# Substitutions in a minibinder against a methyltransferase family protein

The site on this methyltransferase family protein posed a mixed chemical problem: aliphatic and aromatic side chains, many on β-strands, lay beside loops bearing both positive and negative charges. A binder had to cover the nonpolar surface while accommodating its polar border.

Target sequence: MERVLDACCGSRMFWFDKQHEDAIYMDKRELSDTLCDGRTLEVKPDIIADFRNMPFEDDSFYMVVFDPPYLLKAGDESWLAKKYGKLDQDNWQDDISKGFNECMRVLKTNGTLIFKWNEEQIKLGQVLKAIDAKPLIGNKRSKTHWLVFMK

Starting binder, a helical design of 69 residues: GELTEEEKKKKREEAKRLFKLLAKLYKNDPEMRESVIRLMARILANIFDPDGLEGQVEKRMKELIEENR

Predicted structure:
Amino acid sequence: MERVLDACCGSRMFWFDKQHEDAIYMDKRELSDTLCDGRTLEVKPDIIADFRNMPFEDDSFYMVVFDPPYLLKAGDESWLAKKYGKLDQDNWQDDISKGFNECMRVLKTNGTLIFKWNEEQIKLGQVLKAIDAKPLIGNKRSKTHWLVFMK
Amino acid sequence: GELTEEEKKKKREEAKRLFKLLAKLYKNDPEMRESVIRLMARILANIFDPDGLEGQVEKRMKELIEENR
């Protein structure tokens, strides 16, 4: 049984081993495309699902990685939007909050949520207000935050 | 921005505290498997080890979990 969830796996760029036996890879998208720089973009999740309503039982995973879309402003056909997805301008606070709550629901007690957020367009403070939770620890490289929460 | 040496030290200390907490939590968990421990350690090391010390962090986390079982 897989004990780690990647809830918005995308092309699995984060993963050294893109088919780890203890991980399940989820995304609401499935696509194959060629980016403007010539690279092939593949989003082929194990499970196609919306992070706002995950098809898993409560208390299932030791760790969840949550790297949701962080872009509001990008053309739908732009390489950024294809690669990372886009947020809904009108609903992103609710969408991210629901996603966070689903991550916490499917985590085991004392499970670890890894939340990645790039604050180029939406500052971290706005995200933390929307999810109404405080991270245990975090790290920042450039505009990308990696935050750790525990259930 | 690049992290200063002081900021790097603080992040490593924070990561060590997290690893100790996780080791304590999992030492008596019969469902926890070594492969899951290694995966979680690699993920945390990638996040908190900006200087490429990933193997050392992963090894230390594994050692702490084994010592506490």

All structures and outcomes were computed, and none was tested by experiment. Each variant was compared with the parent sequence, meaning the best design up to that point. Substitutions always refer to the binder.

## L3F, K11E and S35D

This variant was predicted to bind worse. Binder Ser35, in helix 2, had hydrogen-bonded to target Asp22, whereas Asp35 put a negative charge near both Asp22 and Glu21. K11E removed a helix 1 hydrogen bond to the backbone of target Gly138, and position 3 remained peripheral. The binder shifted and lost further helix 1 packing, with charge repulsion one plausible cause.

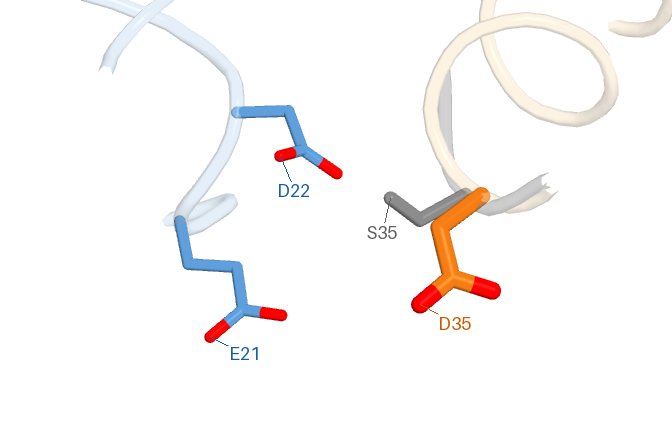
S35D near target Glu21 and Asp22, with the old side chain in gray, the new one in orange and target residues in blue. Each close-up shows one of several predicted models, with close polar atoms joined by dashes; the description keeps to bonds found in a majority of the models.

## D29V, E31M and M32N

These loop substitutions were computed to be strongly unfavorable, and the binder could not be placed reliably. In the parent sequence, Asp29 and Met32 had hydrogen-bonded to and packed against target Tyr62, while Glu31 formed salt bridges with target Arg3 and Lys108. Removing both carboxylates and a nonpolar side chain may have loosened the loop's hold.

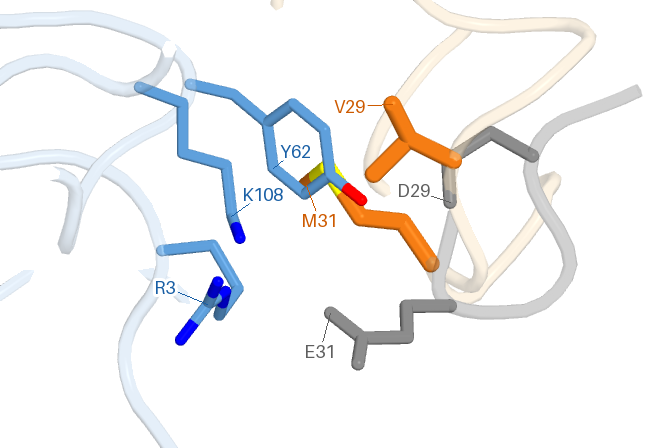
E31M and D29V overlaid on the earlier pose, with target Arg3, Tyr62 and Lys108.

## L3E, R33K and N46D

By the score, this variant was about level with the parent sequence, which was retained. Lysine at loop position 33 preserved the salt bridge to target Asp22, and positions 3 and 46 had little or no contact before or after. The backbone hydrogen bond from binder Met32 to target Tyr62 disappeared without evident cost.

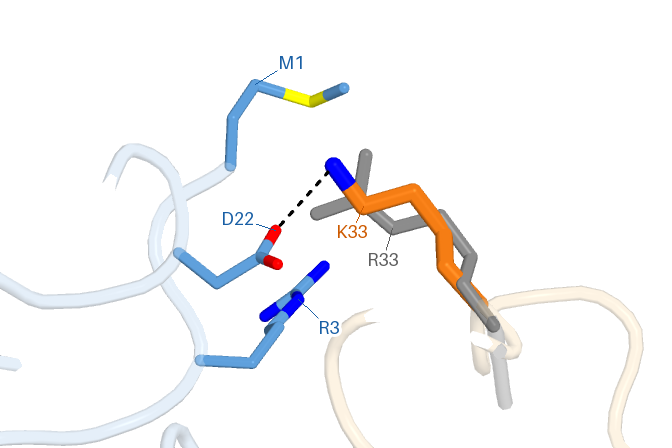
R33K with target Met1, Arg3 and Asp22.

## E13K and Y26F

This pair in helix 1 was expected to hurt greatly, and it gave no dependable model of the complex. Binder Glu13 had made no lasting target contact, and Tyr26 had rested against target Tyr62. Phenylalanine retains the aromatic ring, so these contacts did not explain the result.

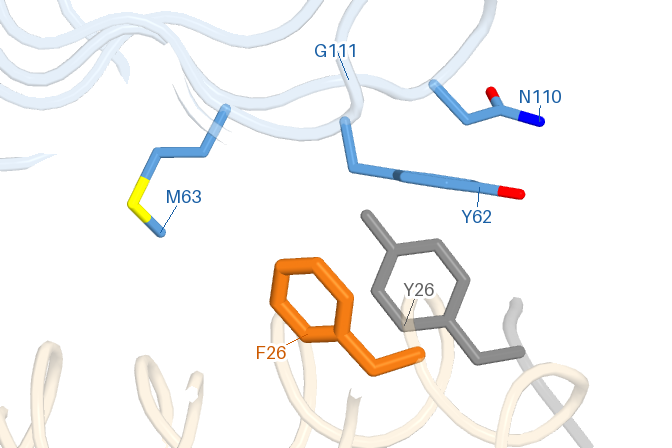
Y26F with target Tyr62, Met63, Asn110 and Gly111.

## A15E, E31N and M32V

The variant was predicted to bind better and became the parent sequence. In the loop, Asn31 gave up the salt bridges of Glu31 and lay against target Glu2, while Val32 kept the packing and backbone hydrogen bond to target Tyr62. Position 15 stayed off the interface.

The binder shifted, losing several helix 1 contacts, but its Leu44 reached target Met63 and its Asp49 paired with target Arg141. The gain may have come from this repositioning, although no single substitution could be credited.

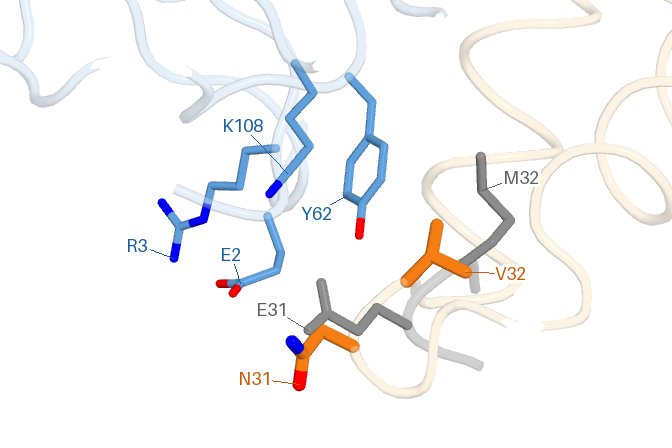
E31N and M32V with target Glu2, Arg3, Tyr62 and Lys108.

## D29N, L39I and L53Y

Predicted binding was far worse with these substitutions, and the binder's position was uncertain. Leu39 of helix 2 had nestled among target Val4, Trp15, His20 and Asp22, where β-branched isoleucine might fit poorly. D29N also neutralized a hydrogen-bonding partner of target Tyr62, and L53Y enlarged a residue that had only grazed target Ile137.

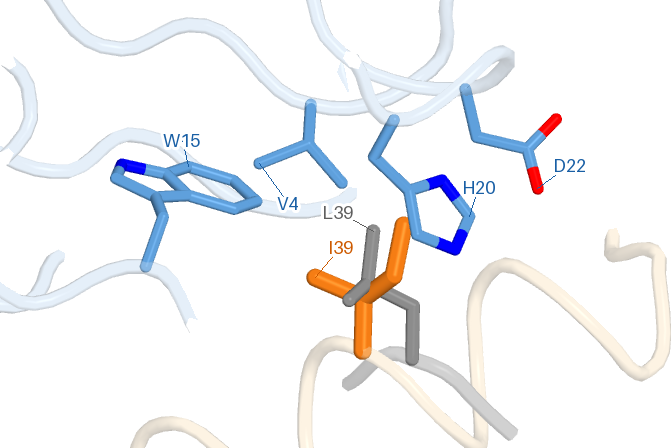
L39I with target Val4, Trp15, His20 and Asp22.

## L44A, I47V and L64P

This combination was far inferior by the score and yielded no credible binding mode. Binder Leu44 had covered target Met63, and Ile47 had contacted target Phe14, Ile114 and Trp146, so both substitutions removed nonpolar bulk from helix 2. Proline might also have disrupted helix 3, where Leu64 had touched target Asn110.

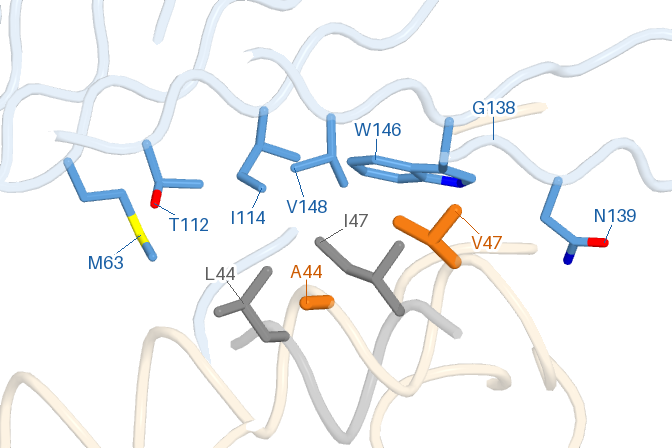
I47V and L44A with target Met63, Thr112, Ile114, Gly138, Asn139, Trp146 and Val148.

## L39F and M40N

These helix 2 substitutions were computed to be highly unfavorable, leaving the pose unresolved. Phenylalanine may have been too large for the space beside target Val4 and Trp15. Asparagine put a short polar group where binder Met40 had packed against target Tyr62 and Met63.

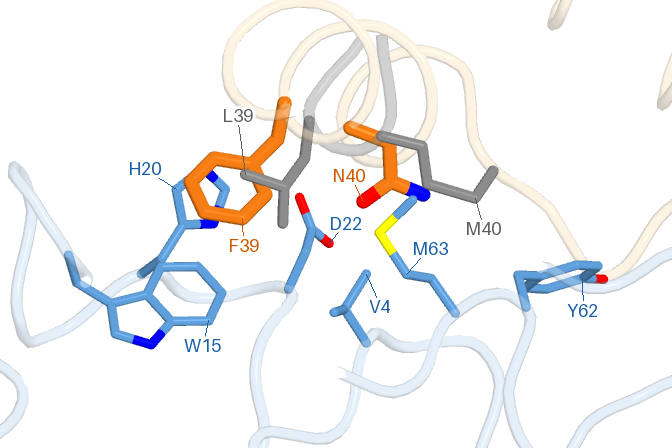
L39F and M40N overlaid on the earlier pose, with target Val4, Trp15, His20, Asp22, Tyr62 and Met63.

## L25Y, D29M and Q56W

The variant was predicted to bind much worse and could not be positioned with confidence. Large aromatic rings replaced Leu25, which had touched target Asn110, and Gln56, which had touched target Ile137. Crowding was a possible cause, as was removal of the Asp29 hydrogen bond to target Tyr62.

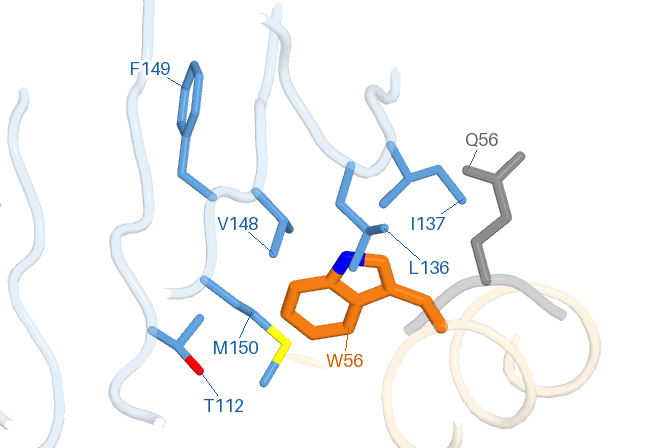
Q56W overlaid on the earlier pose, with target Thr112, Leu136, Ile137, Val148, Phe149 and Met150.

## F19K and Y26F

This pair was expected to help, and both substitutions were carried forward. In the parent sequence, Tyr26 had hydrogen-bonded to the backbone of target Asn110. Phe26 instead packed against that residue and stayed on target Tyr62, so the hydroxyl appeared dispensable. Position 19 made no persistent target contact in either form. The contrast with the earlier Y26F variant suggested that the accompanying substitution or the changed parent sequence mattered.

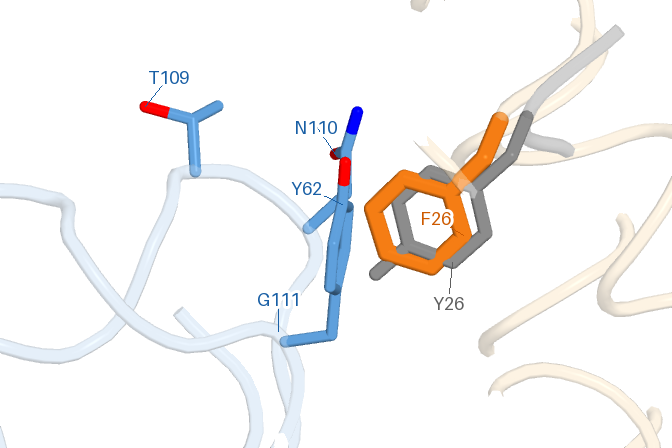
Y26F with target Tyr62, Thr109, Asn110 and Gly111.

## K9E, R33K and I47V

Predicted binding was essentially unchanged, and the parent sequence was kept. Lys33 again maintained the salt bridge to target Asp22, while losing both arginine's hydrogen bond to the target Glu2 backbone and its proximity to like-charged target Arg3. The smaller Val47 still reached target Ile114 and Trp146 and added a backbone hydrogen bond to target Arg141. Position 9 remained out of contact.

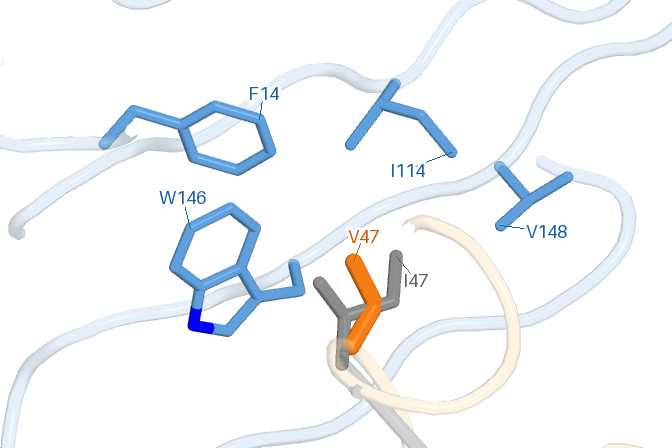
I47V with target Phe14, Ile114, Trp146 and Val148.

## I47V, G52I and Q56A

The variant was superior by the score and became the parent sequence. In helix 3, Gly52 had hardly reached the target, whereas Ile52 packed against target Ile137 and Asn139, and Ala56 kept its contact with Ile137. Val47 lay against target Phe14 and Trp146, and neighboring binder Phe48 gained contact with target Ile114 and Trp146. Fuller coverage of the nonpolar strands probably contributed, although the substitutions were not separated.

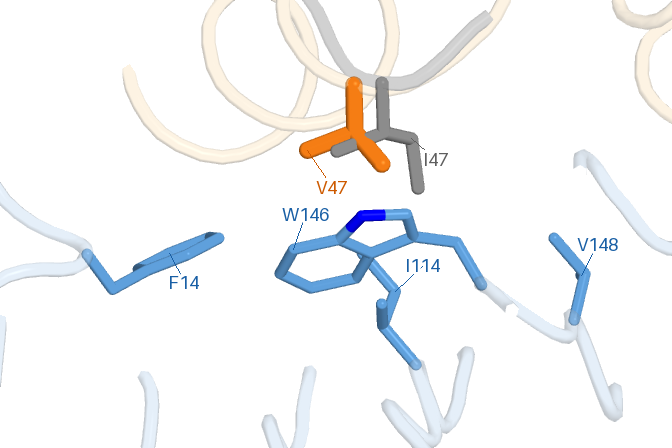
I47V with target Phe14, Ile114, Trp146 and Val148.

## N31M, V57I and R60I

These substitutions were expected to hurt badly, and no reliable complex emerged. In helix 3, Val57 had met target Val148, and Arg60 had lain across target Leu136 and Met150. Isoleucine may have been too bulky at the first position or too short at the second. N31M also brought a nonpolar side chain beside target Glu2.

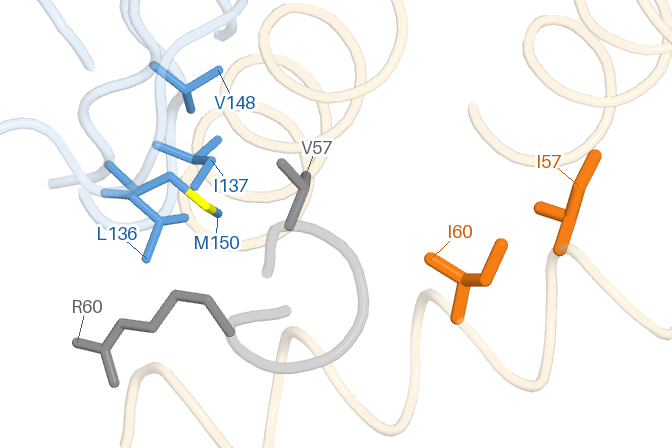
V57I and R60I overlaid on the earlier pose, with target Leu136, Ile137, Val148 and Met150.

## N31G, V36A and V57F

The variant was computed to be strongly unfavorable, despite broader contacts. Phe57 spread beyond target Val148 to Thr112, Leu136, Ile137 and Met150, and Gly31 and Ala36 formed backbone hydrogen bonds to target Arg3 and Asp22, respectively. However, binder position 36 lost target Tyr62, Ala56 lost target Ile137, and Arg33 lost its hydrogen bond to target Glu2. The larger ring may have displaced neighboring packing.

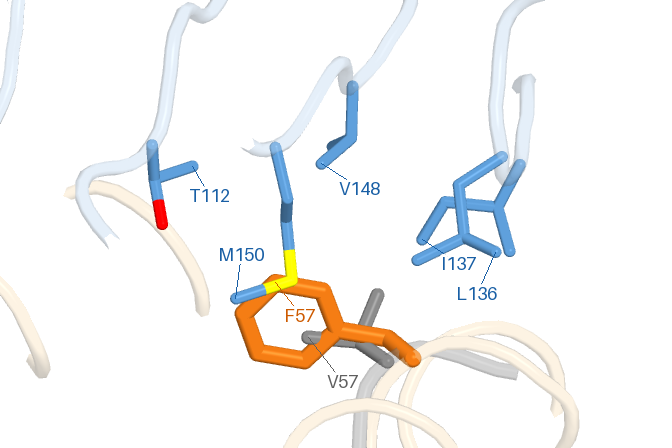
V57F with target Thr112, Leu136, Ile137, Val148 and Met150.

## D29G, V32Q and D49S

This variant was far inferior by the score, with no well-defined pose. Glycine could supply neither the hydrogen bond from Asp29 to target Tyr62 nor its salt bridge to target Lys108. V32Q put a polar side chain beside the same tyrosine. Binder Asp49 had only brushed target Asn139, making the changes around Tyr62 the likelier cause.

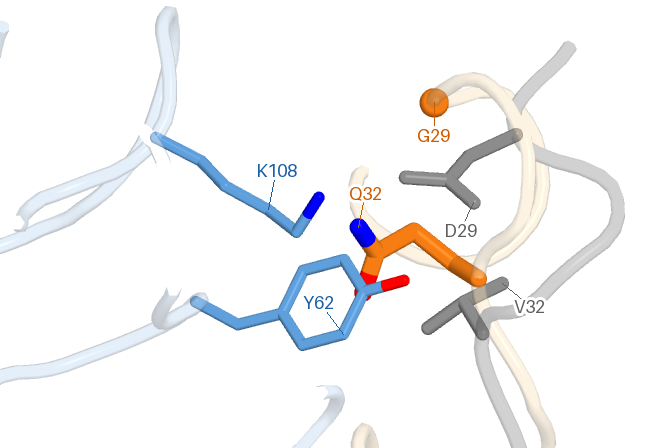
V32Q and D29G overlaid on the earlier pose, with target Tyr62 and Lys108.

## F26Y, L44V and I52P

The design was predicted to bind far worse, and its placement was unreliable. Valine shortened a side chain that had contacted target Met63 and Ile114, and proline replaced the isoleucine covering target Ile137 and Asn139. These seemed likelier causes than F26Y, since earlier parent sequences had accommodated that tyrosine beside target Tyr62.

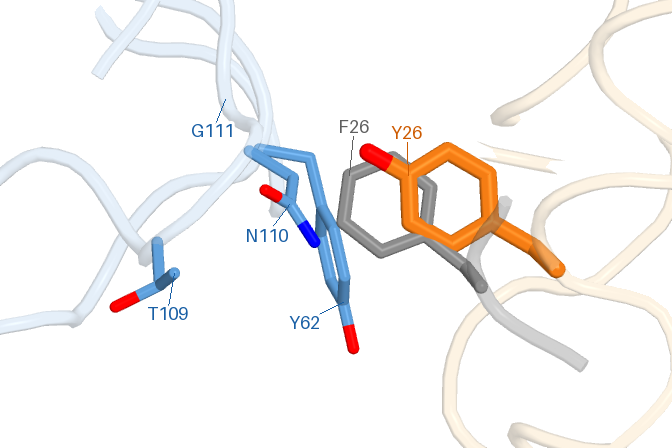
F26Y with target Tyr62, Thr109, Asn110 and Gly111.

## F26K, R33H and F48L

Together these were computed to be very unfavorable, and no trustworthy pose was found. Binder Phe26 had packed against target Tyr62 and Asn110, and loop residue Phe48 against target Ile114, Asn139, Trp146 and Val148. Both rings were removed, and histidine, being shorter and mostly neutral, was unlikely to preserve the salt bridge to target Asp22.

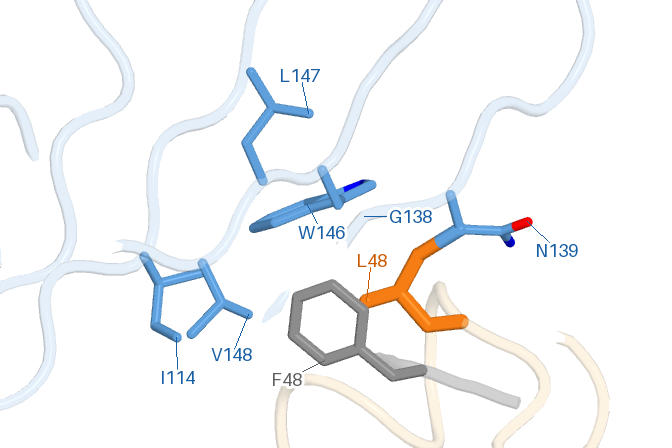
F48L with target Ile114, Gly138, Asn139, Trp146, Leu147 and Val148.

## R33A and M61K

The pair was expected to hurt and was not adopted. Ala33 lost the salt bridge to target Asp22 and the hydrogen bond to target Glu2, and M61K removed a marginal contact with target Met150. Binder Ile52 also lost its packing, although Leu25 and Val47 gained contacts. Because both variants containing Lys33 had scored level with their parent sequences, the positive charge probably mattered more than arginine itself.

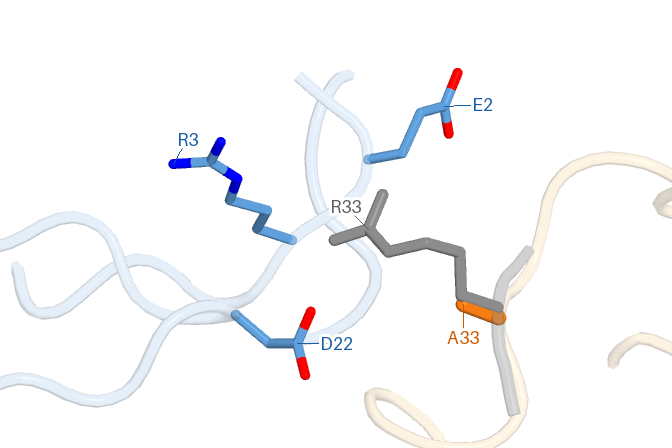
R33A with target Glu2, Arg3 and Asp22.

## Final design and site preferences

The best design was the variant that added I47V, G52I and Q56A to the previously adopted A15E, E31N, M32V, F19K and Y26F. It was predicted to bind far better than the starting binder, with a confidently modelled interface.

Final sequence: GELTEEEKKKKREEEKRLKKLLAKLFKNDPNVRESVIRLMARILANVFDPDILEGAVEKRMKELIEENR

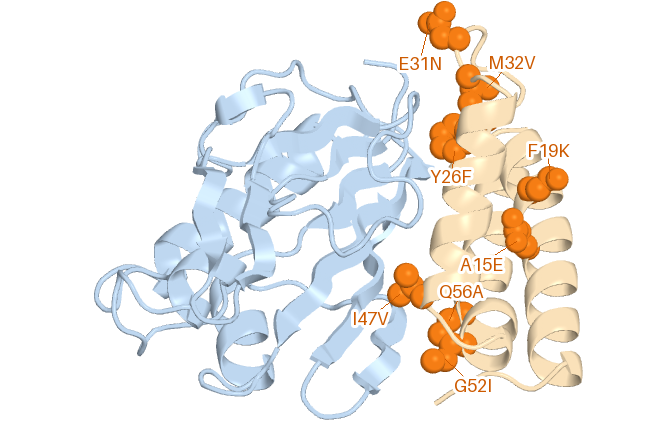
The final complex, with the target in pale blue, the binder in pale orange and side chains that differ from the start as orange spheres.

The predictions favored a closely fitted nonpolar core, although every preference was inferred from combined substitutions. Binder Leu39, Met40, Ile43, Leu44 and Val47 covered the target surface formed by Val4, Phe14, Trp15, Tyr62, Met63, Ile114 and Trp146. Binder Phe48, Ile52, Ala56, Val57 and Arg60 extended this coverage over target Leu136, Ile137, Val148 and Met150.

Around target Tyr62, the favored designs had an aromatic residue at binder position 26, aspartate at 29 and nonpolar residues at 32 and 36. Near target Asp22, they had arginine at 33, where lysine was also tolerated, and a neutral hydrogen-bonding serine at 35.

The predictions disfavored variants that replaced Asp29 or Leu39, put an acid at 35, removed the charge at 33, shortened Leu44, enlarged Val57 or introduced proline into helix 3. They also disfavored those that made position 40 polar or removed the aromatic rings at 26 and 48.